The target is a penicillin-binding protein from Providencia, possibly a single domain of it.

Target sequence: MKITITISDGTVPAKSYDAFTDELRARVLEVYPGSDLYIIHDSGATTFETSGFHNDKEVHIVLHELVEDVLHHGHWSN

Starting minibinder sequence: SSEEQREMIERMLRIFLMRLRETLQHVRDFFRRVRNGELSEEEQRKEIKRLRVLFRILAEMLPNYLEAVAAQ

Modelled complex:
């Protein structure tokens, strides 16, 4: 299974990029162990690309919710 | 090896139980705050929405863990 999460630039401050990415990576791999996970920051919209999953639609919903939960309730901003 | 598989299963169980405990603590805190009148209707809606998200994430973890074990 492969997961690519593209995070829109400006979602987190540049100084917090590594901490946010590390927390998001840990959270995603807790739910989808053994996945090849790529987290990319880019100027476009936040997007999710997946392959190898039985139900990509369900995975995209969960990934969106994980990103939102880490963003608003994560420990990276301390 | 069976030792690697056991270690993977124990790690997955520990993570799931940690997230389950965290989520249950949020449920307990929510009901306490509602009982004590600490939350507006808007705040209650936001908390309920977050609790639904946390339970959805938990529900996704279990089948993925079973699939990961079966692939060994």
């Amino acid at each position: 299974m492969k997961i690519t999460i593209t995070i829109s630039d400006g979602t987190v401050p540049a100084k917090s990029y590594d901490a946010f990415t590390d927390e998001l990576r840990a959270r995603v791999l807790e739910v989808y162990p053994g996945s090849d996970l790529y987290i990319i920051h880019d100027s476009g919209a936040t997007t999710f690309e997946t392959s190898g999953f039985h139900n990509d639609k369900e995975v995209h919903i969960v990934l969106h919710e994980l990103v939102e939960d880490v963003l608003h309730h994560g420990h990276w901003s301390n | 090896s069976s030792e690697e598989q056991r270690e993977m299963i124990e790690r997955m169980l520990r993570i799931f139980l940690m997230r389950l405990r965290e989520t249950l603590q949020h449920v307990r805190d929510f009901f306490r705050r509602v009982r004590n009148g600490e939350l507006s209707e808007e705040e209650q809606r936001k908390e309920i929405k977050r609790l639904r998200v946390l339970f959805r994430i938990l529900a996704e973890m279990l089948p993925n863990y079973l699939e990961a074990v079966a692939a060994q």

All structures and changes in binding described here are computed predictions, not laboratory measurements.

## Trial 1: positions 50, 54 and 56

Mutating the binder's arginine 50 to lysine, leucine 54 to histidine and arginine 56 to glutamate is predicted to diminish binding greatly. In the starting design, Arg50 and Arg56 form salt bridges with the target's Asp69 and Glu65, and Leu54 grazes Asp69. The variant cannot be placed reliably, so its contacts are unknown. Repulsion between the new glutamate and Glu65 is one plausible cause.

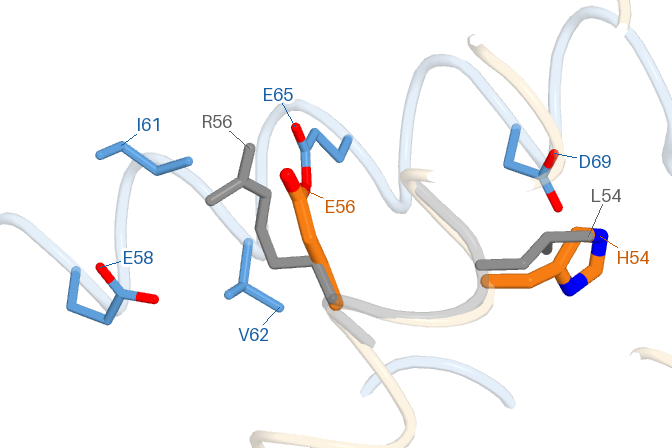
Arginine 56 to glutamate and leucine 54 to histidine, overlaid on the earlier pose, with old side chains gray, new ones orange, and target Glu58, Ile61, Val62, Glu65 and Asp69 blue. The close-ups each come from a single predicted structure, whose polar contacts are dashed; a bond that most other predictions lack is treated as absent in the text.

## Trial 2: position 64

With asparagine 64 changed to tryptophan, computed binding goes down sharply. Asn64 hydrogen-bonds to the backbone of target Val31 and rests against Tyr32, whereas tryptophan lies on the target's Pro33. Contacts shift elsewhere too, and binder Met12 loses Pro33. The large ring probably fits poorly where a small amide can reach the backbone.

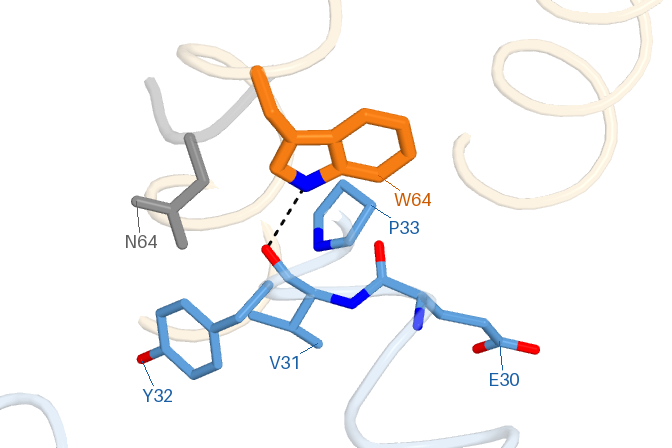
Asparagine 64 to tryptophan, beside target Glu30, Val31, Tyr32 and Pro33.

## Trial 3: positions 15 and 60

A variant changing isoleucine 15 to valine and glutamate 60 to phenylalanine scores far below the starting design. Either residue at 15 touches target Glu30. Glu60 contacts the target's Val31, Tyr32 and Val62 and hydrogen-bonds to Tyr32, while phenylalanine meets only Glu58 and Val62. The ring may be too bulky, though the two mutations are not tested separately.

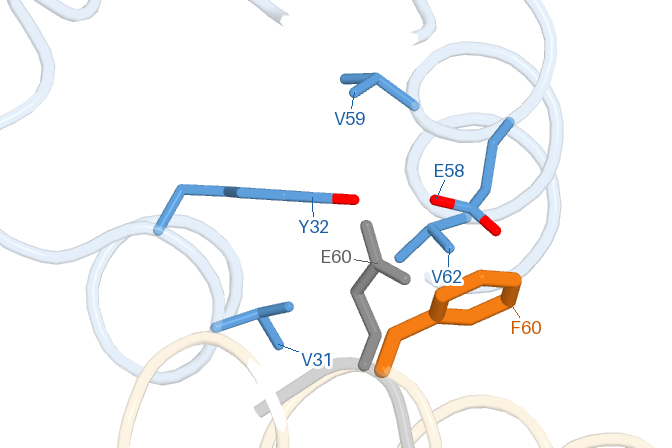
Glutamate 60 to phenylalanine, with target Val31, Tyr32, Glu58 and Val62.

## Trial 4: positions 26, 46 and 60

This trial mutates histidine 26 to leucine, lysine 46 to glutamate and glutamate 60 to valine. Predicted binding is improved. Positions 26 and 46 make no lasting contact with the target, before or after. Val60 gives up the contacts with target Val31 and Tyr32, hydrogen bond included, but keeps Val62 and removes a negative charge from beside the target's Glu58. Relief of that repulsion could explain the gain, although the other mutations may contribute. All three are carried forward.

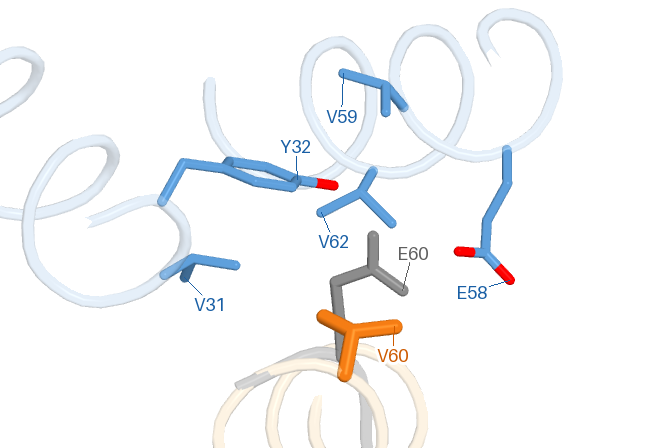
Glutamate 60 to valine, with target Val31, Tyr32, Glu58 and Val62.

## Trial 5: positions 54 and 57

Changing leucine 54 to aspartate and isoleucine 57 to arginine is expected to hurt badly relative to the best design so far. Like Ile57, Arg57 lies against target Leu66, but it brings a positive charge near the target's Arg27. It also pairs with target Asp69, which loses its salt bridge to binder Arg50. Asp54 lacks leucine's faint contact with Asp69. A new salt bridge may be worth little when it displaces another and puts charge on a hydrophobic patch.

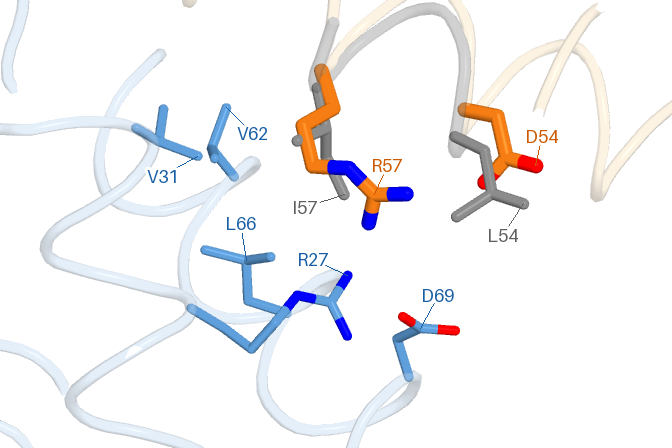
Isoleucine 57 to arginine and leucine 54 to aspartate, near target Arg27, Leu66 and Asp69.

## Trial 6: positions 60, 63 and 64

The mutations are valine 60 to proline, proline 63 to lysine and asparagine 64 to valine, and predicted binding is greatly reduced. Pro60 touches target Val31 and Val62, and Lys63 gains a salt bridge to target Glu58. However, Val64 cannot make asparagine's hydrogen bond to the Val31 backbone. Binder Tyr65 also loses its bond to the target backbone, and Arg50 its salt bridge. These losses, perhaps with proline distorting the helix at 60, seem to outweigh the new charge pair.

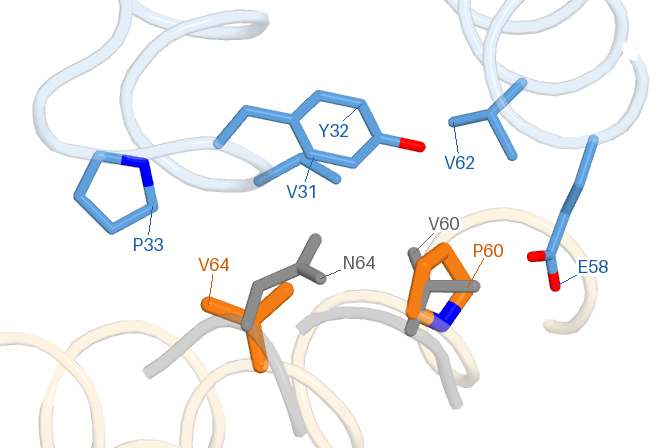
Valine 60 to proline and asparagine 64 to valine, with target Val31, Tyr32, Pro33, Glu58 and Val62.

## Trial 7: positions 19, 57 and 64

Computed binding drops steeply on mutating arginine 19 to glutamate, isoleucine 57 to tyrosine and asparagine 64 to aspartate. The original residues supply a salt bridge to target Glu30, packing against Leu66 and the hydrogen bond to Val31. No dependable arrangement emerges for the variant. Two new acids facing an acidic surface could be responsible, as could crowding by tyrosine.

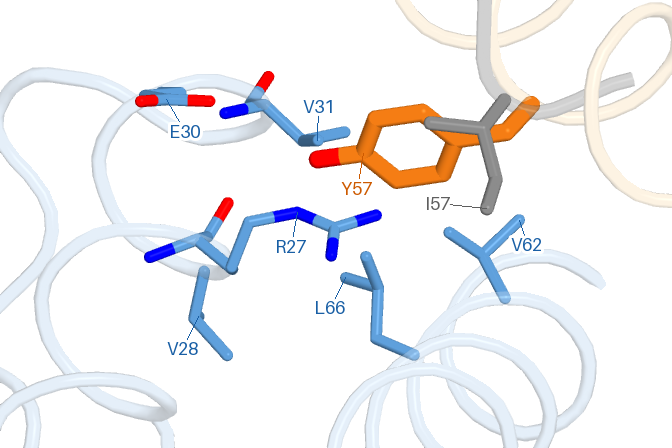
Isoleucine 57 to tyrosine, overlaid on the earlier pose, with target Arg27, Glu30, Val31, Val62 and Leu66.

## Trial 8: position 61

On its own, methionine 61 to arginine is predicted to diminish binding severely. Met61 sits against the target's Glu30 and Val31, and with arginine the binder has no convincing placement. A nearby glutamate might seem to invite a positive charge, but this site probably needs nonpolar packing, and burying a charged group is costly.

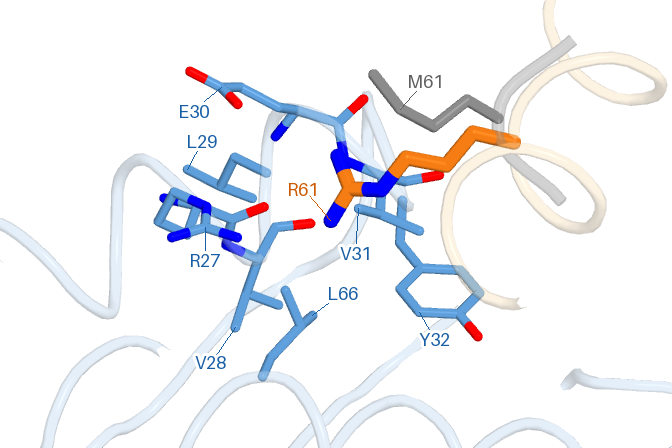
Methionine 61 to arginine, overlaid on the earlier pose, with target Arg27, Glu30, Val31 and Leu66.

## Trial 9: positions 15 and 60

Pairing isoleucine 15 to valine with valine 60 to glutamate gives a variant that scores below the best design so far. Val15 keeps the contact with target Glu30. Glu60 recovers its hydrogen bond to target Tyr32 but again sits near Glu58. The bond may not repay the repulsion, although the smaller side chain at 15 could also matter.

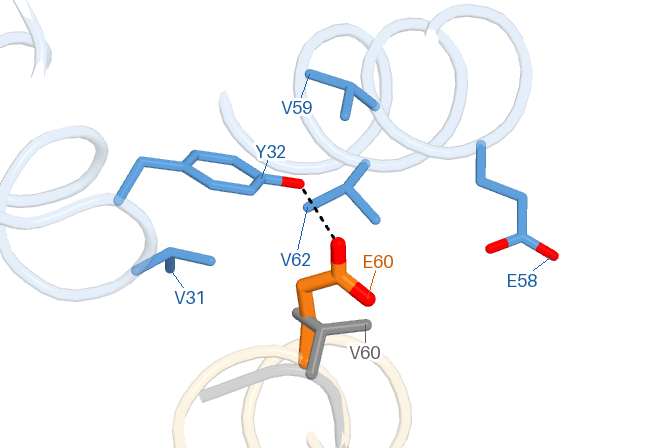
Valine 60 to glutamate, with target Val31, Tyr32, Glu58 and Val62.

## Trial 10: positions 26 and 60

When leucine 26 to aspartate accompanies valine 60 to glutamate, predicted binding is strongly reduced. Glu60 makes the same contacts as in the previous trial, and neither residue at 26 engages the target, so contacts do not explain the larger drop. Aspartate is a poor helix former and may unsettle the binder's first helix.

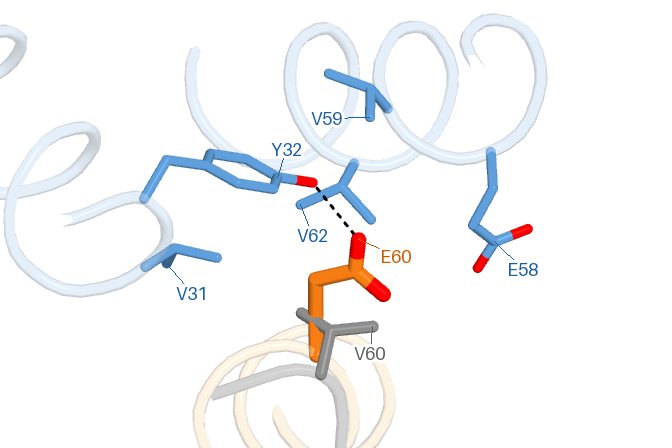
Valine 60 to glutamate, near target Tyr32, Glu58 and Val62.

## Trial 11: positions 27, 59 and 60

Together, valine 27 to isoleucine, alanine 59 to methionine and valine 60 to glutamate are expected to hurt. Binder positions 27 and 59 have no stable target contact in either form, while Glu60 again bonds to target Tyr32, this time without a close approach to Glu58. The contacts offer no clear cause. Still, glutamate at 60 is common to three variants that score lower, which suggests that valine suits the site better.

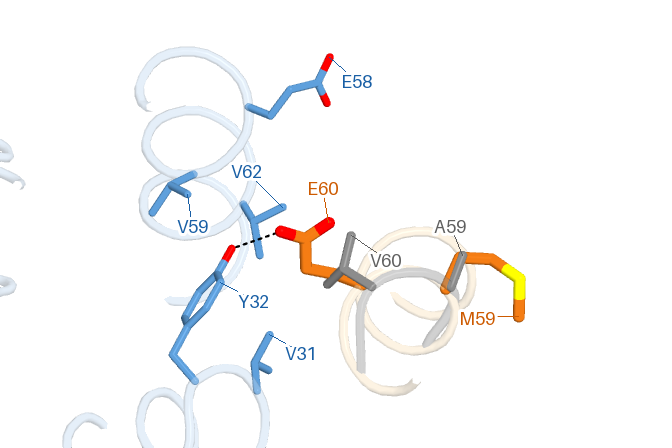
Valine 60 to glutamate and alanine 59 to methionine, with target Val31, Tyr32, Glu58 and Val62.

## Trial 12: position 19

Mutating arginine 19 to proline sends computed binding far down. Arg19 forms a salt bridge with target Glu30, despite lying near the target's Arg27, and proline holds no contact with either. Proline also lacks the backbone NH that a helix uses for hydrogen bonding, so the drop may reflect both a lost charge pair and a disturbed helix.

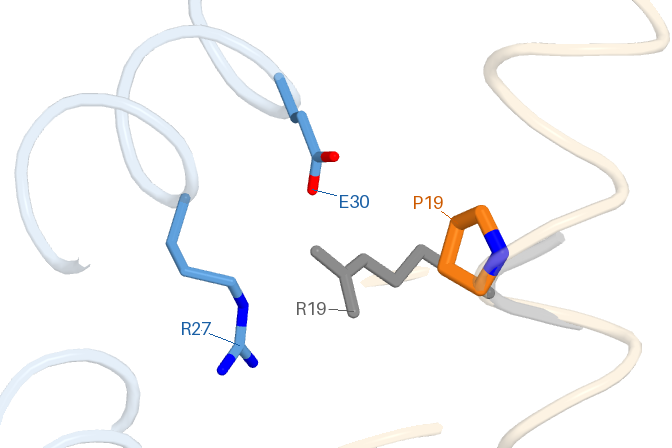
Arginine 19 to proline, with target Arg27 and Glu30.

## Trial 13: position 50

Arginine 50 to threonine scores far below the best design so far. Arg50 pairs with target Asp69 and leans on His73, and threonine keeps neither interaction. It is uncharged and probably too short to span the gap.

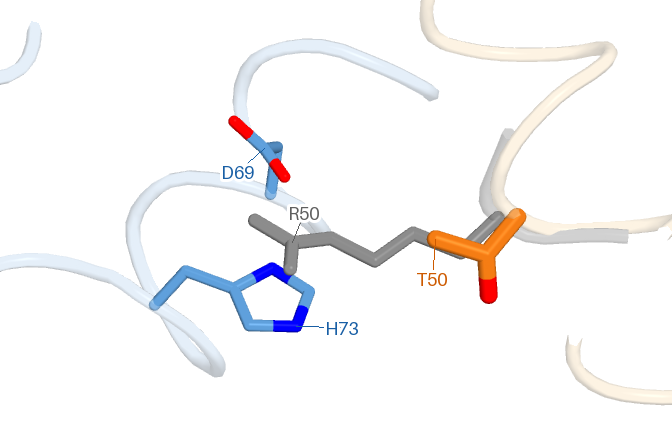
Arginine 50 to threonine, with target Asp69 and His73.

## Trial 14: positions 31 and 53

Changing the binder's phenylalanine 31 to leucine and valine 53 to alanine is predicted to boost binding. Position 31 has no persistent target contact, and Ala53 touches target Glu65 as valine does. Elsewhere, binder Ile57 now reaches Glu65 and Val60 reaches target Glu58, while Met61 loses target Glu30. The smaller alanine may let the second helix settle differently, though an internal effect of Leu31 is also possible. Both mutations are kept.

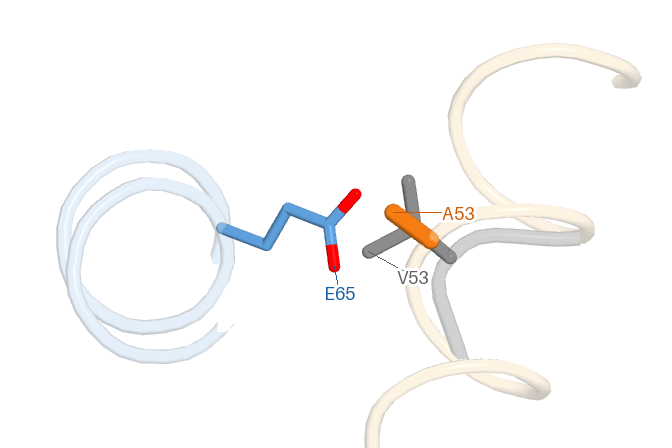
Valine 53 to alanine, beside target Glu65.

## Trial 15: position 50

Predicted binding is reduced by mutating arginine 50 to serine. In the best design so far, Arg50 bridges to target Asp69 and both touches and hydrogen-bonds to His73. Serine only brushes His73. As with threonine, a short hydroxyl side chain appears unable to replace arginine's reach and charge.

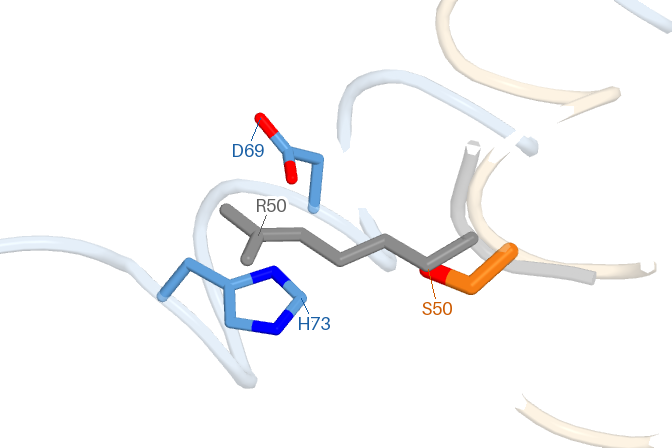
Arginine 50 to serine, with target Asp69 and His73.

## Trial 16: position 63

With proline 63 to lysine as the only mutation, computed binding goes up. Proline has no regular partner on the target, whereas lysine forms a salt bridge with Glu58 and may also make the helix more regular. Binder Met8, Val60 and Met61 gain contacts with target Pro33, Tyr32 and Glu30, respectively. In exchange, binder Asn64 leaves Tyr32, and Tyr65 loses Pro33 and its bond to the Glu30 backbone.

Lys63 is carried forward. The same mutation appears in trial 6, so the drop there probably comes from its companions at 60 and 64.

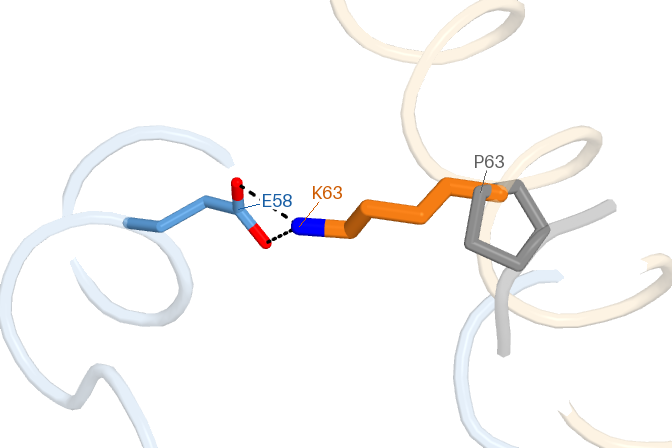
Proline 63 to lysine, beside target Glu58.

## Trial 17: positions 15, 18 and 56

Mutating isoleucine 15 to leucine, methionine 18 to arginine and arginine 56 to histidine leaves predicted binding essentially unchanged. Leu15 still touches target Glu30, and Arg18 turns a marginal contact with that residue into a salt bridge. His56 stays against target Ile61 and Glu65 but replaces the salt bridge to Glu65 with a hydrogen bond. The gain and loss may cancel, and these mutations are not kept.

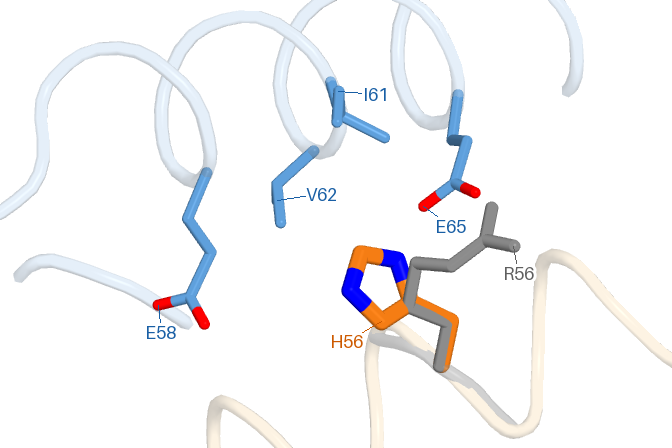
Arginine 56 to histidine, with target Glu58, Ile61, Val62 and Glu65.

## The final design

The best design overall comes from trial 16 and scores far above the start, with a confidently predicted interface. It carries histidine 26 to leucine, phenylalanine 31 to leucine, lysine 46 to glutamate, valine 53 to alanine, glutamate 60 to valine and proline 63 to lysine.

Final sequence: SSEEQREMIERMLRIFLMRLRETLQLVRDFLRRVRNGELSEEEQREEIKRLRALFRILAVMLKNYLEAVAAQ

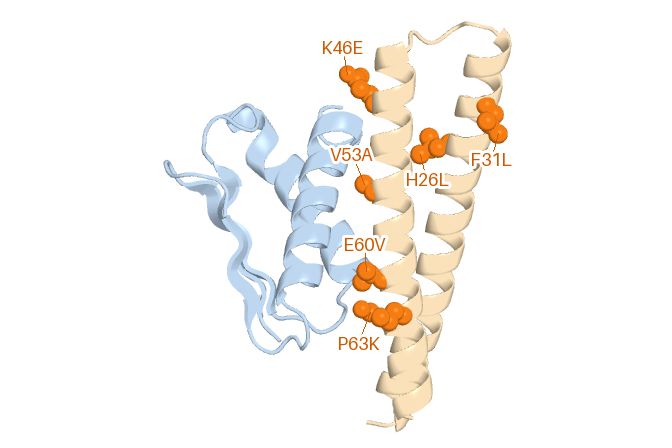
The final complex, with the target pale blue, the binder pale orange and side chains that differ from the start as orange spheres.

## What the predictions favor

The predictions favor long, positively charged side chains facing the target's acids. The binder's Arg19, Arg50, Arg56 and Lys63 pair with target Glu30, Asp69, Glu65 and Glu58, respectively. Single mutations support this most clearly at 50 and 63, while histidine at 56 appears tolerable alongside other changes.

Between these charges, the favored side chains are nonpolar and moderate in size: binder Ile57 on target Leu66, Val60 on Tyr32 and Val62, and Met61 on Glu30 and Val31. A small alanine fits at 53, and Asn64 supplies an amide for the target's Val31 backbone. From the binder's first helix, Met8 and Met12 cover target Pro33, and Ile15 rests on Glu30.

The predictions argue against short polar residues at binder position 50, arginine at 61, tryptophan at 64 and proline at 19. With less certainty, because the mutations come in groups, they also disfavor acids at 19, 26, 54, 56 and 60, arginine or tyrosine at 57, phenylalanine or proline at 60, and valine or aspartate at 64.